Designing a minibinder against a Fusobacterium DUF1064 protein

The target is a DUF1064 domain-containing protein from Fusobacterium, or possibly one domain of it. Its site consists mostly of loops that mix asparagines and aspartates with a few nonpolar side chains.

Target sequence: MLLTPNKSKCKIDAKTIVSKDTNSDRKHIAENINLNNVRQYQLDGDIIKYEKSCDFLVLNDDSKNAFFIELKGRNVSEAISQFEGAMLKIKSELSGYSLKFRIITSKSNTHEINGSKVIGFKKRYKTLIIKTKELKEKI

Starting binder, 69 residues: NEEGMTEEELLAEMERLARILPGDPQAEHLVALARRAVQSPLSPEYREYPMAANRRRLRRMRERVEAAQ

A model of the two together, with the target as the first chain:
């Protein structure tokens, strides 16, 4: 089991969960306004090693929602491959969860977000959101 | 005090406080969250994580009862 309580970066009842890279201004902010049971994992380099993965996973265990988060400079299509790699490793631990995908980029890049790989992923998973610099949302 | 309570004692106290606040959806919500936090099969070394969260929930419940008086 990869997603153990000791590896969570936040308290189970955390009100605010920030997923950011120390080397950039890109971040995702999850607002846990109902103080549900939540978890945060750094996937790349911690939970998942030596294999393709996305940066963070945020879970609301009461609503059964899983947020896959990639903080990306430019290569939005590579973020799709990183989401797919992460899902292969941990999907068995997320049975019954709705999967949501978030890409936070450094710049607004219209032709990157209109690539066939990104459009195909959006059709398959209608929950993909791509945002520049920051995304704040209620979970 | 909640620091010395067992998991069983902590949930029982939360349920008792919820009965003092009948029909309070936030009190019912805190009890439901506390039960779900401990329902996962966990190795003994991980049980302290949901317990710490549930102690915080009990303190919130006590504050709610006090505010209603």
């Amino acid at each position: 089991m990869l997603l153990t309580p000791n590896k969570s970066k936040c308290k189970i009842d955390a009100k605010t969960i920030v997923s950011k890279d120390t080397n950039s201004d890109r971040k995702h902010i999850a607002e846990n306004i109902n103080l549900n049971n939540v978890r945060q994992y750094q996937l790349d380099g911690d939970i998942i090693k030596y294999e393709k993965s996305c940066d963070f996973l945020v879970l609301n265990d009461d609503s059964k929602n899983a947020f896959f988060i990639e903080l990306k400079g430019r290569n939005v299509s590579e973020a799709i491959s990183q989401f797919e790699g992460a899902m292969l490793k941990i999907k068995s631990e997320l049975s019954g969860y709705s999967l949501k995908f978030r890409i936070i980029t450094s710049k607004s890049n219209t032709h990157e977000i209109n690539g066939s790989k990104v459009i195909g992923f959006k059709k398959r998973y209608k929950t993909l959101i791509i945002k520049t610099k920051e995304l704040k949302e209620k979970i | 005090n909640e620091e010395g309570m067992t998991e069983e004692e902590l949930l029982a106290e939360m349920e008792r406080l919820a009965r003092i606040l009948p029909g309070d959806p936030q009190a019912e919500h805190l009890v439901a969250l506390a039960r779900r936090a401990v329902q996962s099969p966990l190795s003994p070394e991980y049980r302290e994580y949901p317990m710490a969260a549930n102690r915080r929930r009990l303190r919130r419940m006590r504050e709610r009862v006090e505010a209603a008086q």

The binder meets the site mainly through its second and third helices. Nothing here is measured in a laboratory: structures and outcomes alike are computed predictions. Each round mutates the best binder so far, called the baseline, and its mutations carry forward only if the variant does better.

1. Problem: Binder His29 hydrogen-bonds to the backbone of target Asn34, and binder Tyr46 rests against target Thr4, Pro5 and Asn6. True or false: tyrosine in place of His29, with valine in place of Tyr46, weakens predicted binding. Solution: True, greatly. No reliable complex emerges. Tyrosine may not reproduce histidine's bonding geometry, and valine may be too short to replace a ring.

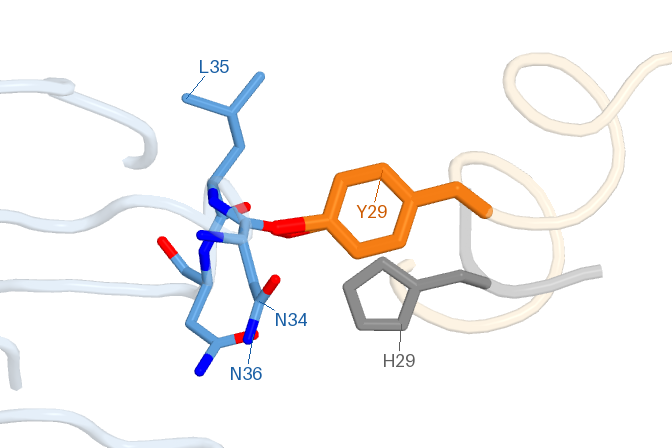
Tyrosine (orange) in place of His29 (gray), with target Asn34, Leu35 and Asn36 (blue). In every panel, a dashed line is a polar contact in that particular model; only those that persist from model to model count as bonds in the text.

2. Problem: Binder Arg36 forms a salt bridge with target Asp62, binder Tyr49 touches target Pro5 and Asn6, and binder Arg57 hydrogen-bonds to target Asn37. What would you anticipate from phenylalanine in place of Arg36, glutamine in place of Tyr49 and glutamine in place of Arg57? Solution: A steep decline in predicted binding. The binder's placement becomes uncertain, perhaps because two positive charges disappear opposite an aspartate-bearing site.

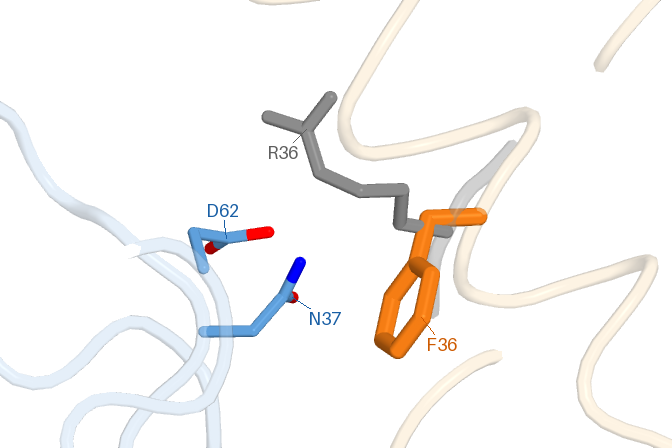
Phenylalanine in place of Arg36, overlaid on the baseline pose, with target Asn37 and Asp62.

3. Problem: Binder Arg36 pairs with target Asp62, binder Tyr46 covers the target's Pro5 region, and binder Arg57 bonds to target Asn37. If the baseline acquires proline in place of Arg36, phenylalanine in place of Tyr46 and tryptophan in place of Arg57, which way does predicted binding move? Solution: Sharply downward, with no dependable docking. Proline cannot form the salt bridge and may distort helix 2, though any of the mutations could contribute.

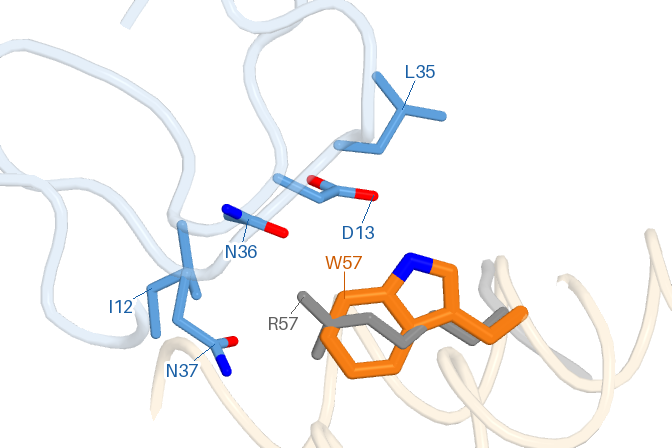
Tryptophan in place of Arg57, overlaid on the baseline pose, with target Ile12, Leu35 and Asn37.

4. Problem: Binder Tyr49 lies against target Pro5 and Asn6, while binder Ala52 has no lasting contact. Does a variant with leucine in place of Tyr49 and glutamate in place of Ala52 lose affinity? Solution: Yes, predicted affinity falls. Leucine keeps target Pro5 but loses Asn6, while binder His29, Leu33 and Tyr46 gain contacts with target Asn36, Asp62 and Asn6, respectively. These mixed changes do not reveal which mutation is responsible.

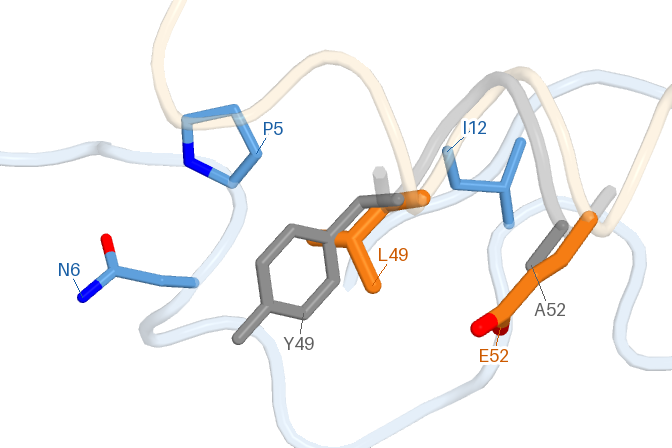
Leucine in place of Tyr49 and glutamate in place of Ala52, with target Pro5, Asn6 and Ile12.

5. Problem: Binder Pro22 and Ser40 sit in loops and make no consistent target contact. True or false: arginine in place of Pro22, with glycine in place of Ser40, weakens predicted binding. Solution: False, it strengthens, and both mutations enter the baseline. Neither new residue engages the target, so contacts do not explain the gain. More flexible loops might let the helices settle better.

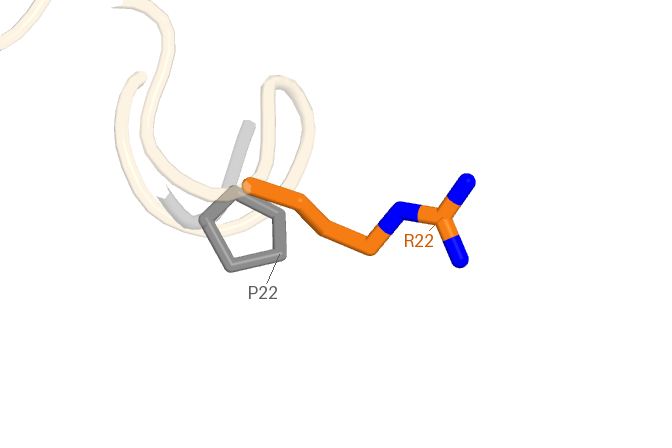
Arginine in place of Pro22, with no target residue near enough to draw.

6. Problem: Binder Leu30, on helix 2, and Arg64 and Ala68, on helix 3, have no regular target partners. What would you expect from phenylalanine in place of Leu30, alanine in place of Arg64 and leucine in place of Ala68? Solution: A large decline in predicted binding, leaving no trustworthy complex. The contacts offer no explanation, and no single mutation can be blamed.

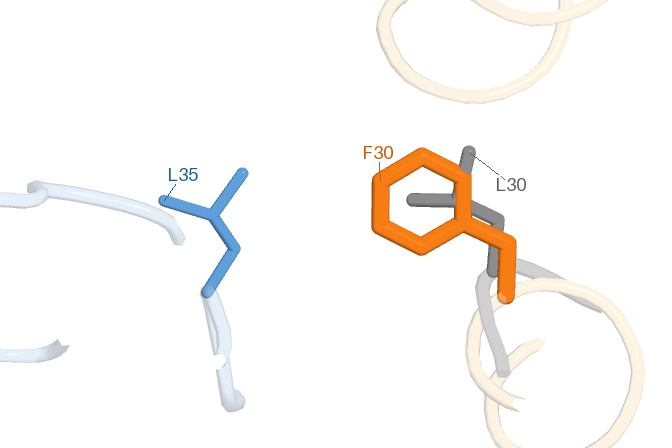
Phenylalanine in place of Leu30, with target Leu35.

7. Problem: Binder Arg36 bridges to target Asp62, and binder Tyr46 spans target Thr4, Pro5 and Asn6. With lysine in place of Arg36 and histidine in place of Tyr46, where does predicted binding go? Solution: Far downward, and the binder finds no clear position. Lysine keeps the charge, so arginine's forked tip, tyrosine's larger ring or both may matter.

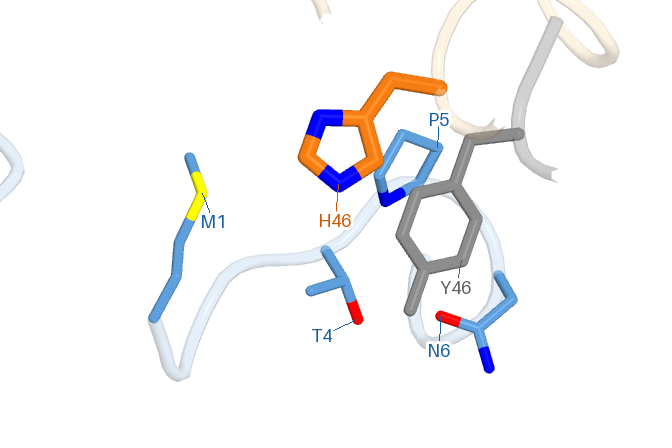
Histidine in place of Tyr46, overlaid on the baseline pose, with target Thr4, Pro5 and Asn6.

8. Problem: Binder Leu33 touches target Asn36 and Asp62, with a backbone hydrogen bond to target Asn37, and binder Arg60 forms a salt bridge with target Asp13. Does lysine in place of Leu33, with glutamate in place of Arg60, cost affinity? Solution: Yes, the predicted loss is large. Lysine keeps the Asn37 bond, touches target Leu35 and Asn36, and bonds to the backbone of target Asn34, a link binder His29 loses. Glutamate holds no target contact, plausibly because Asp13 repels it.

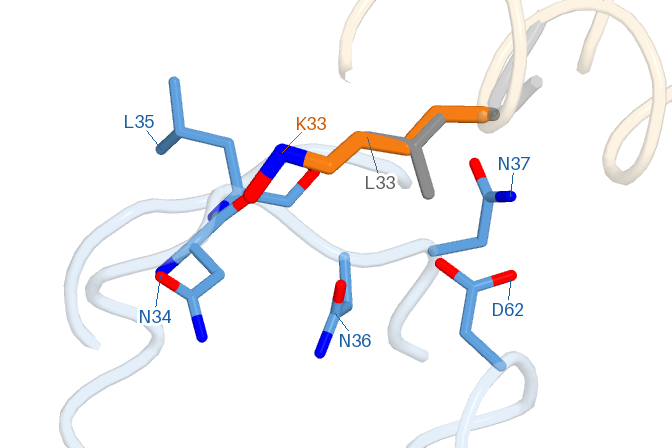
Lysine in place of Leu33, with target Asn34 through Asn37 and Asp62.

9. Problem: Binder Arg56 pairs with target Asp13 near the target's positive Lys11, and binder Arg57 bonds to target Asn37. True or false: lysine in place of Arg56, with tyrosine in place of Arg57, weakens predicted binding. Solution: True, severely. No convincing arrangement appears, possibly because neither replacement can donate hydrogen bonds across as broad a span as arginine.

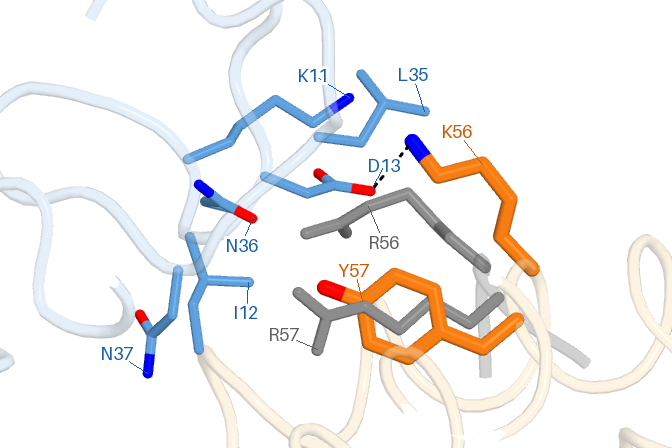
Lysine in place of Arg56 and tyrosine in place of Arg57, with target Lys11, Asp13 and Asn37.

10. Problem: Binder Leu33 sits against target Asn36 and Asp62, and binder Ala53 against target Ile12. What would you anticipate from glutamine in place of Leu33 and methionine in place of Ala53? Solution: A steep fall in predicted binding, with the interface unresolved. Methionine may crowd a space suited to a small residue, and polar glutamine may fit less snugly than leucine.

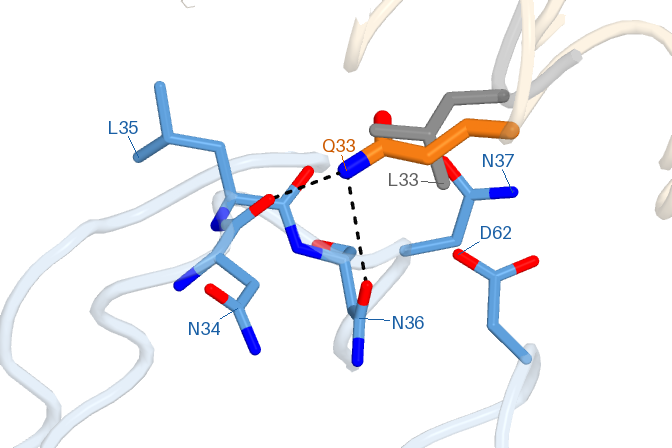
Glutamine in place of Leu33, with target Asn36, Asn37 and Asp62.

11. Problem: Binder Leu33 and Arg36 both contact target Asp62. If the baseline takes isoleucine in place of Leu33 and aspartate in place of Arg36, which way does predicted binding move? Solution: Steeply downward, without a credible complex. Aspartate probably turns a salt bridge into repulsion, and isoleucine's branch near the backbone may add strain.

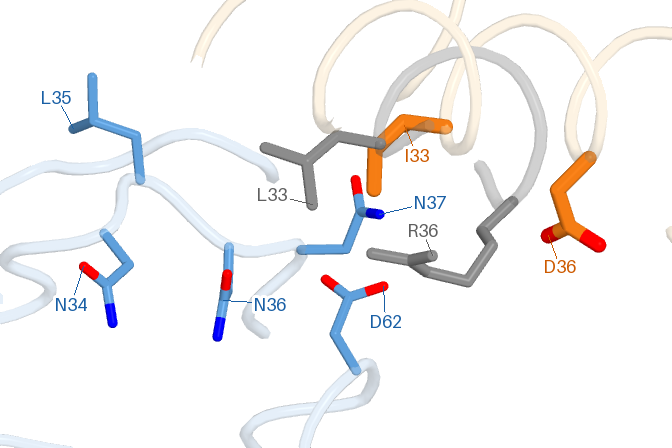
Isoleucine in place of Leu33 and aspartate in place of Arg36, overlaid on the baseline pose, with target Asn36 and Asp62.

12. Problem: Binder Leu33 meets target Asn36 and Asp62, while binder Tyr46 and Tyr49 share target Pro5 and Asn6. Is affinity lost with methionine in place of Leu33, arginine in place of Tyr46 and methionine in place of Tyr49? Solution: Yes, predicted affinity drops greatly, and placement is unreliable. Removing both rings may leave target Pro5 poorly covered.

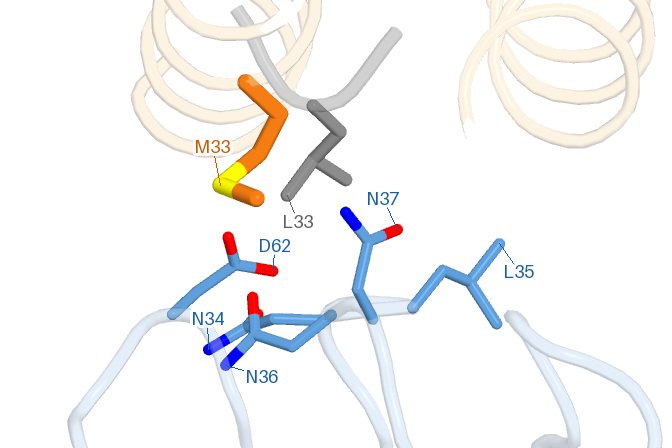
Methionine in place of Leu33, with target Asn36, Asn37 and Asp62.

13. Problem: Binder Arg36 pairs with target Asp62, and binder Tyr49 leans on target Pro5 and Asn6. True or false: tyrosine in place of Arg36, with phenylalanine in place of Tyr49, weakens predicted binding. Solution: True, by a wide margin, with no settled orientation. Phenylalanine removes only a hydroxyl, so the missing salt bridge is the likelier cause, although it is not tested alone.

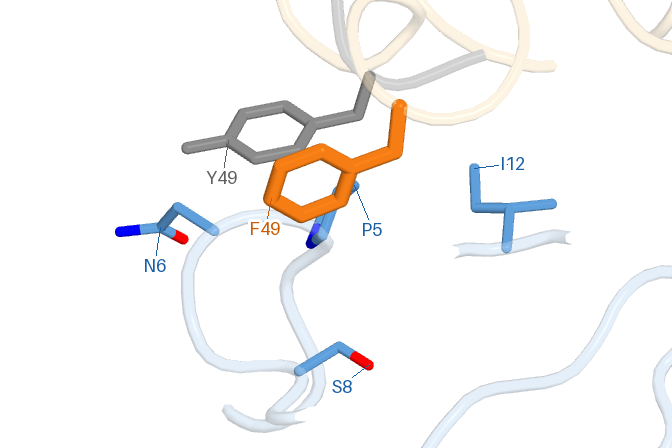
Phenylalanine in place of Tyr49, overlaid on the baseline pose, with target Pro5, Asn6 and Ile12.

14. Problem: Binder His29 and Leu33 hold the target loop from Asn34 to Asn37, and binder Tyr49 touches target Pro5 and Asn6. What would you expect from tyrosine in place of His29, arginine in place of Leu33 and serine in place of Tyr49? Solution: A large decline in predicted binding, with contacts too uncertain to read. The bulkier residues may crowd the loop, while serine offers target Pro5 little surface.

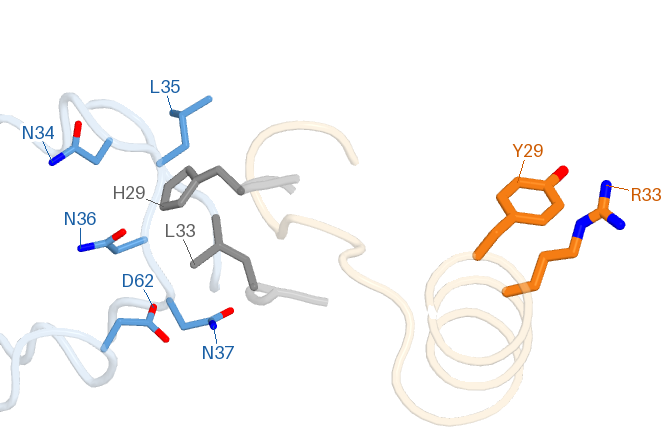
Tyrosine in place of His29 and arginine in place of Leu33, overlaid on the baseline pose, with target Asn34 through Asn37.

15. Problem: Binder Tyr49 contacts target Pro5 and Asn6, binder Pro50 contacts target Ile12, and binder Arg55 has no stable partner. With leucine in place of Tyr49, valine in place of Pro50 and alanine in place of Arg55, where does predicted binding go? Solution: Upward, and all three join the baseline. Leucine spans target Pro5 and Ile12, while valine only grazes target Ile12 and Asn37. Binder Gln26, His29 and Glu45 gain packing against target Leu35, Asn34 and Pro5, respectively. Binder Leu33, Leu42 and Tyr46 lose their respective links to target Asn37, Pro5 and Thr4. The same leucine accompanies a loss in round 4, so context seems to matter, and removing proline may let helix 3 reseat.

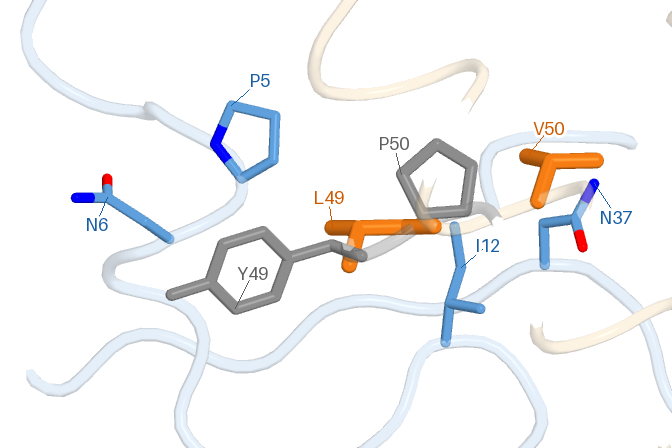
Leucine in place of Tyr49 and valine in place of Pro50, with target Pro5, Asn6, Ile12 and Asn37.

16. Problem: Binder Leu49 covers target Pro5 and Ile12, binder Val50 brushes target Ile12 and Asn37, and binder Arg56 bridges to target Asp13. Is affinity lost with methionine in place of Leu49, isoleucine in place of Val50 and asparagine in place of Arg56? Solution: Yes, the predicted loss is severe, and docking becomes doubtful. Neutral asparagine cannot keep the salt bridge, and the other mutations may disturb the nonpolar fit.

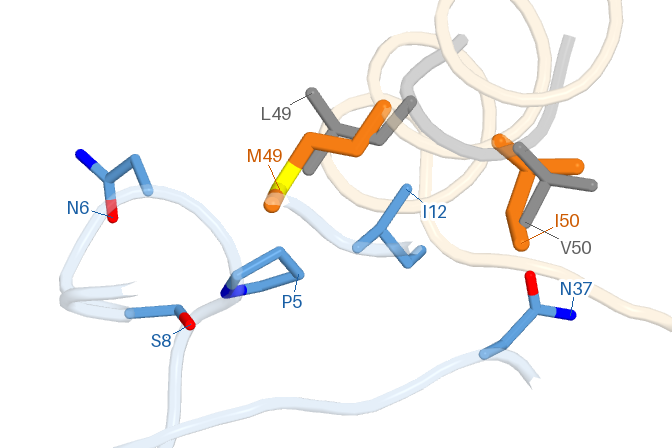
Methionine in place of Leu49 and isoleucine in place of Val50, with target Pro5, Ile12 and Asn37.

17. Problem: Binder Leu30 skims target Asn34 and Leu35, and binder Ala53 now rests on target Asp13. True or false: phenylalanine in place of Leu30, with glycine in place of Ala53, weakens predicted binding. Solution: False, it strengthens, and both are kept. Phenylalanine settles against target Leu35, while glycine scarcely reaches target Ile12 and Asp13. Binder Arg56 gains packing against Asp13, and binder Arg60 trades its Asp13 salt bridge for contact with Leu35, which binder Gln26 leaves. The ring may cover Leu35 better while glycine makes room, but the same phenylalanine appears in round 6's loss, so it cannot be credited alone.

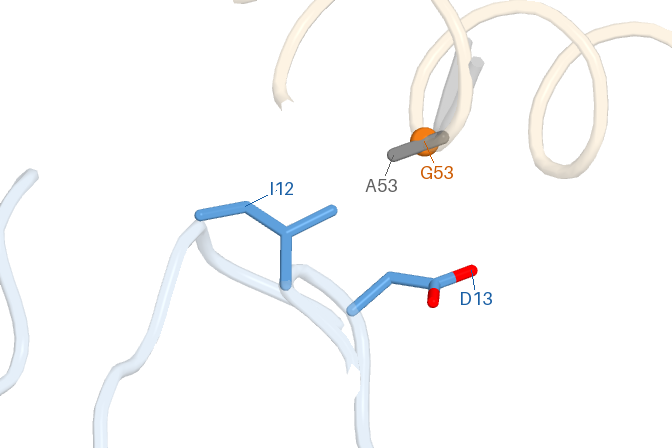
Glycine in place of Ala53, with target Ile12 and Asp13.

18. Problem: Binder Glu45 touches target Pro5 and Asn6 and hydrogen-bonds to the latter's backbone, while binder Arg56 pairs with target Asp13. What would you anticipate from histidine in place of Glu45 and tyrosine in place of Arg56? Solution: A sharp decline in predicted binding, with no well-defined complex. Helix 3 probably loses two polar anchors at once.

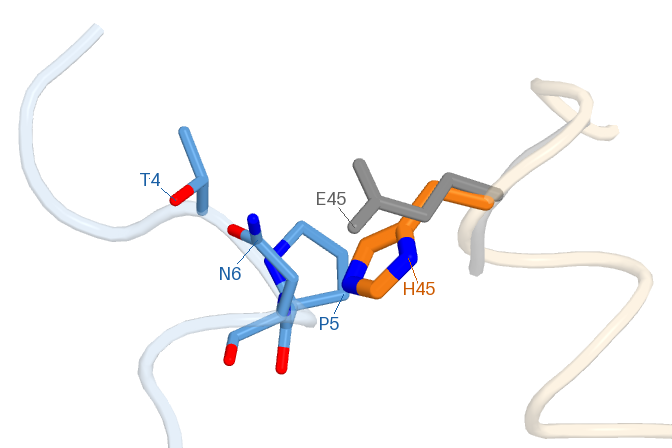
Histidine in place of Glu45, overlaid on the baseline pose, with target Thr4, Pro5 and Asn6.

The best design combines the mutations of rounds 5, 15 and 17. It is predicted to bind far better than the starting binder, and its interface is modelled with confidence.

Final sequence: NEEGMTEEELLAEMERLARILRGDPQAEHFVALARRAVQGPLSPEYRELVMAGNARRLRRMRERVEAAQ

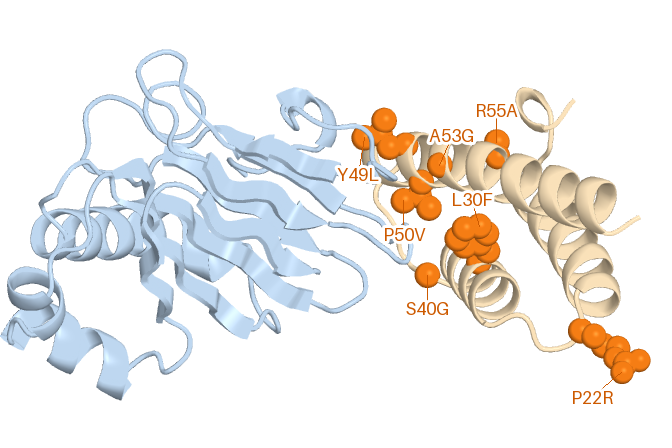
The whole final complex, with the target pale blue, the binder pale orange and side chains that differ from the start as orange spheres.

The predictions favor arginines facing this target's polar loops: binder Arg36 at target Asp62, binder Arg56 at target Asp13, and binder Arg57 bonding to target Asn37 and the backbone of Leu35 and Asn36. Binder His29 and Glu45 add hydrogen bonds to target Asn36 and the Asn6 backbone, respectively.

They also favor covering the exposed nonpolar side chains. Binder Tyr46 and Leu49 lie over target Pro5 and Ile12, with the tyrosine also bonding to target Asp61, while binder Phe30 and Arg60 meet target Leu35. Binder position 33 appears to suit leucine, beside target Asp62, and position 53 a very small residue.

The predictions disfavor replacing binder Leu33, Arg36, Tyr46, Arg56 or Arg57, placing acidic residues opposite the target's aspartates, and adding bulk at binder position 53. Because every round combines mutations, these preferences for individual positions remain inferences.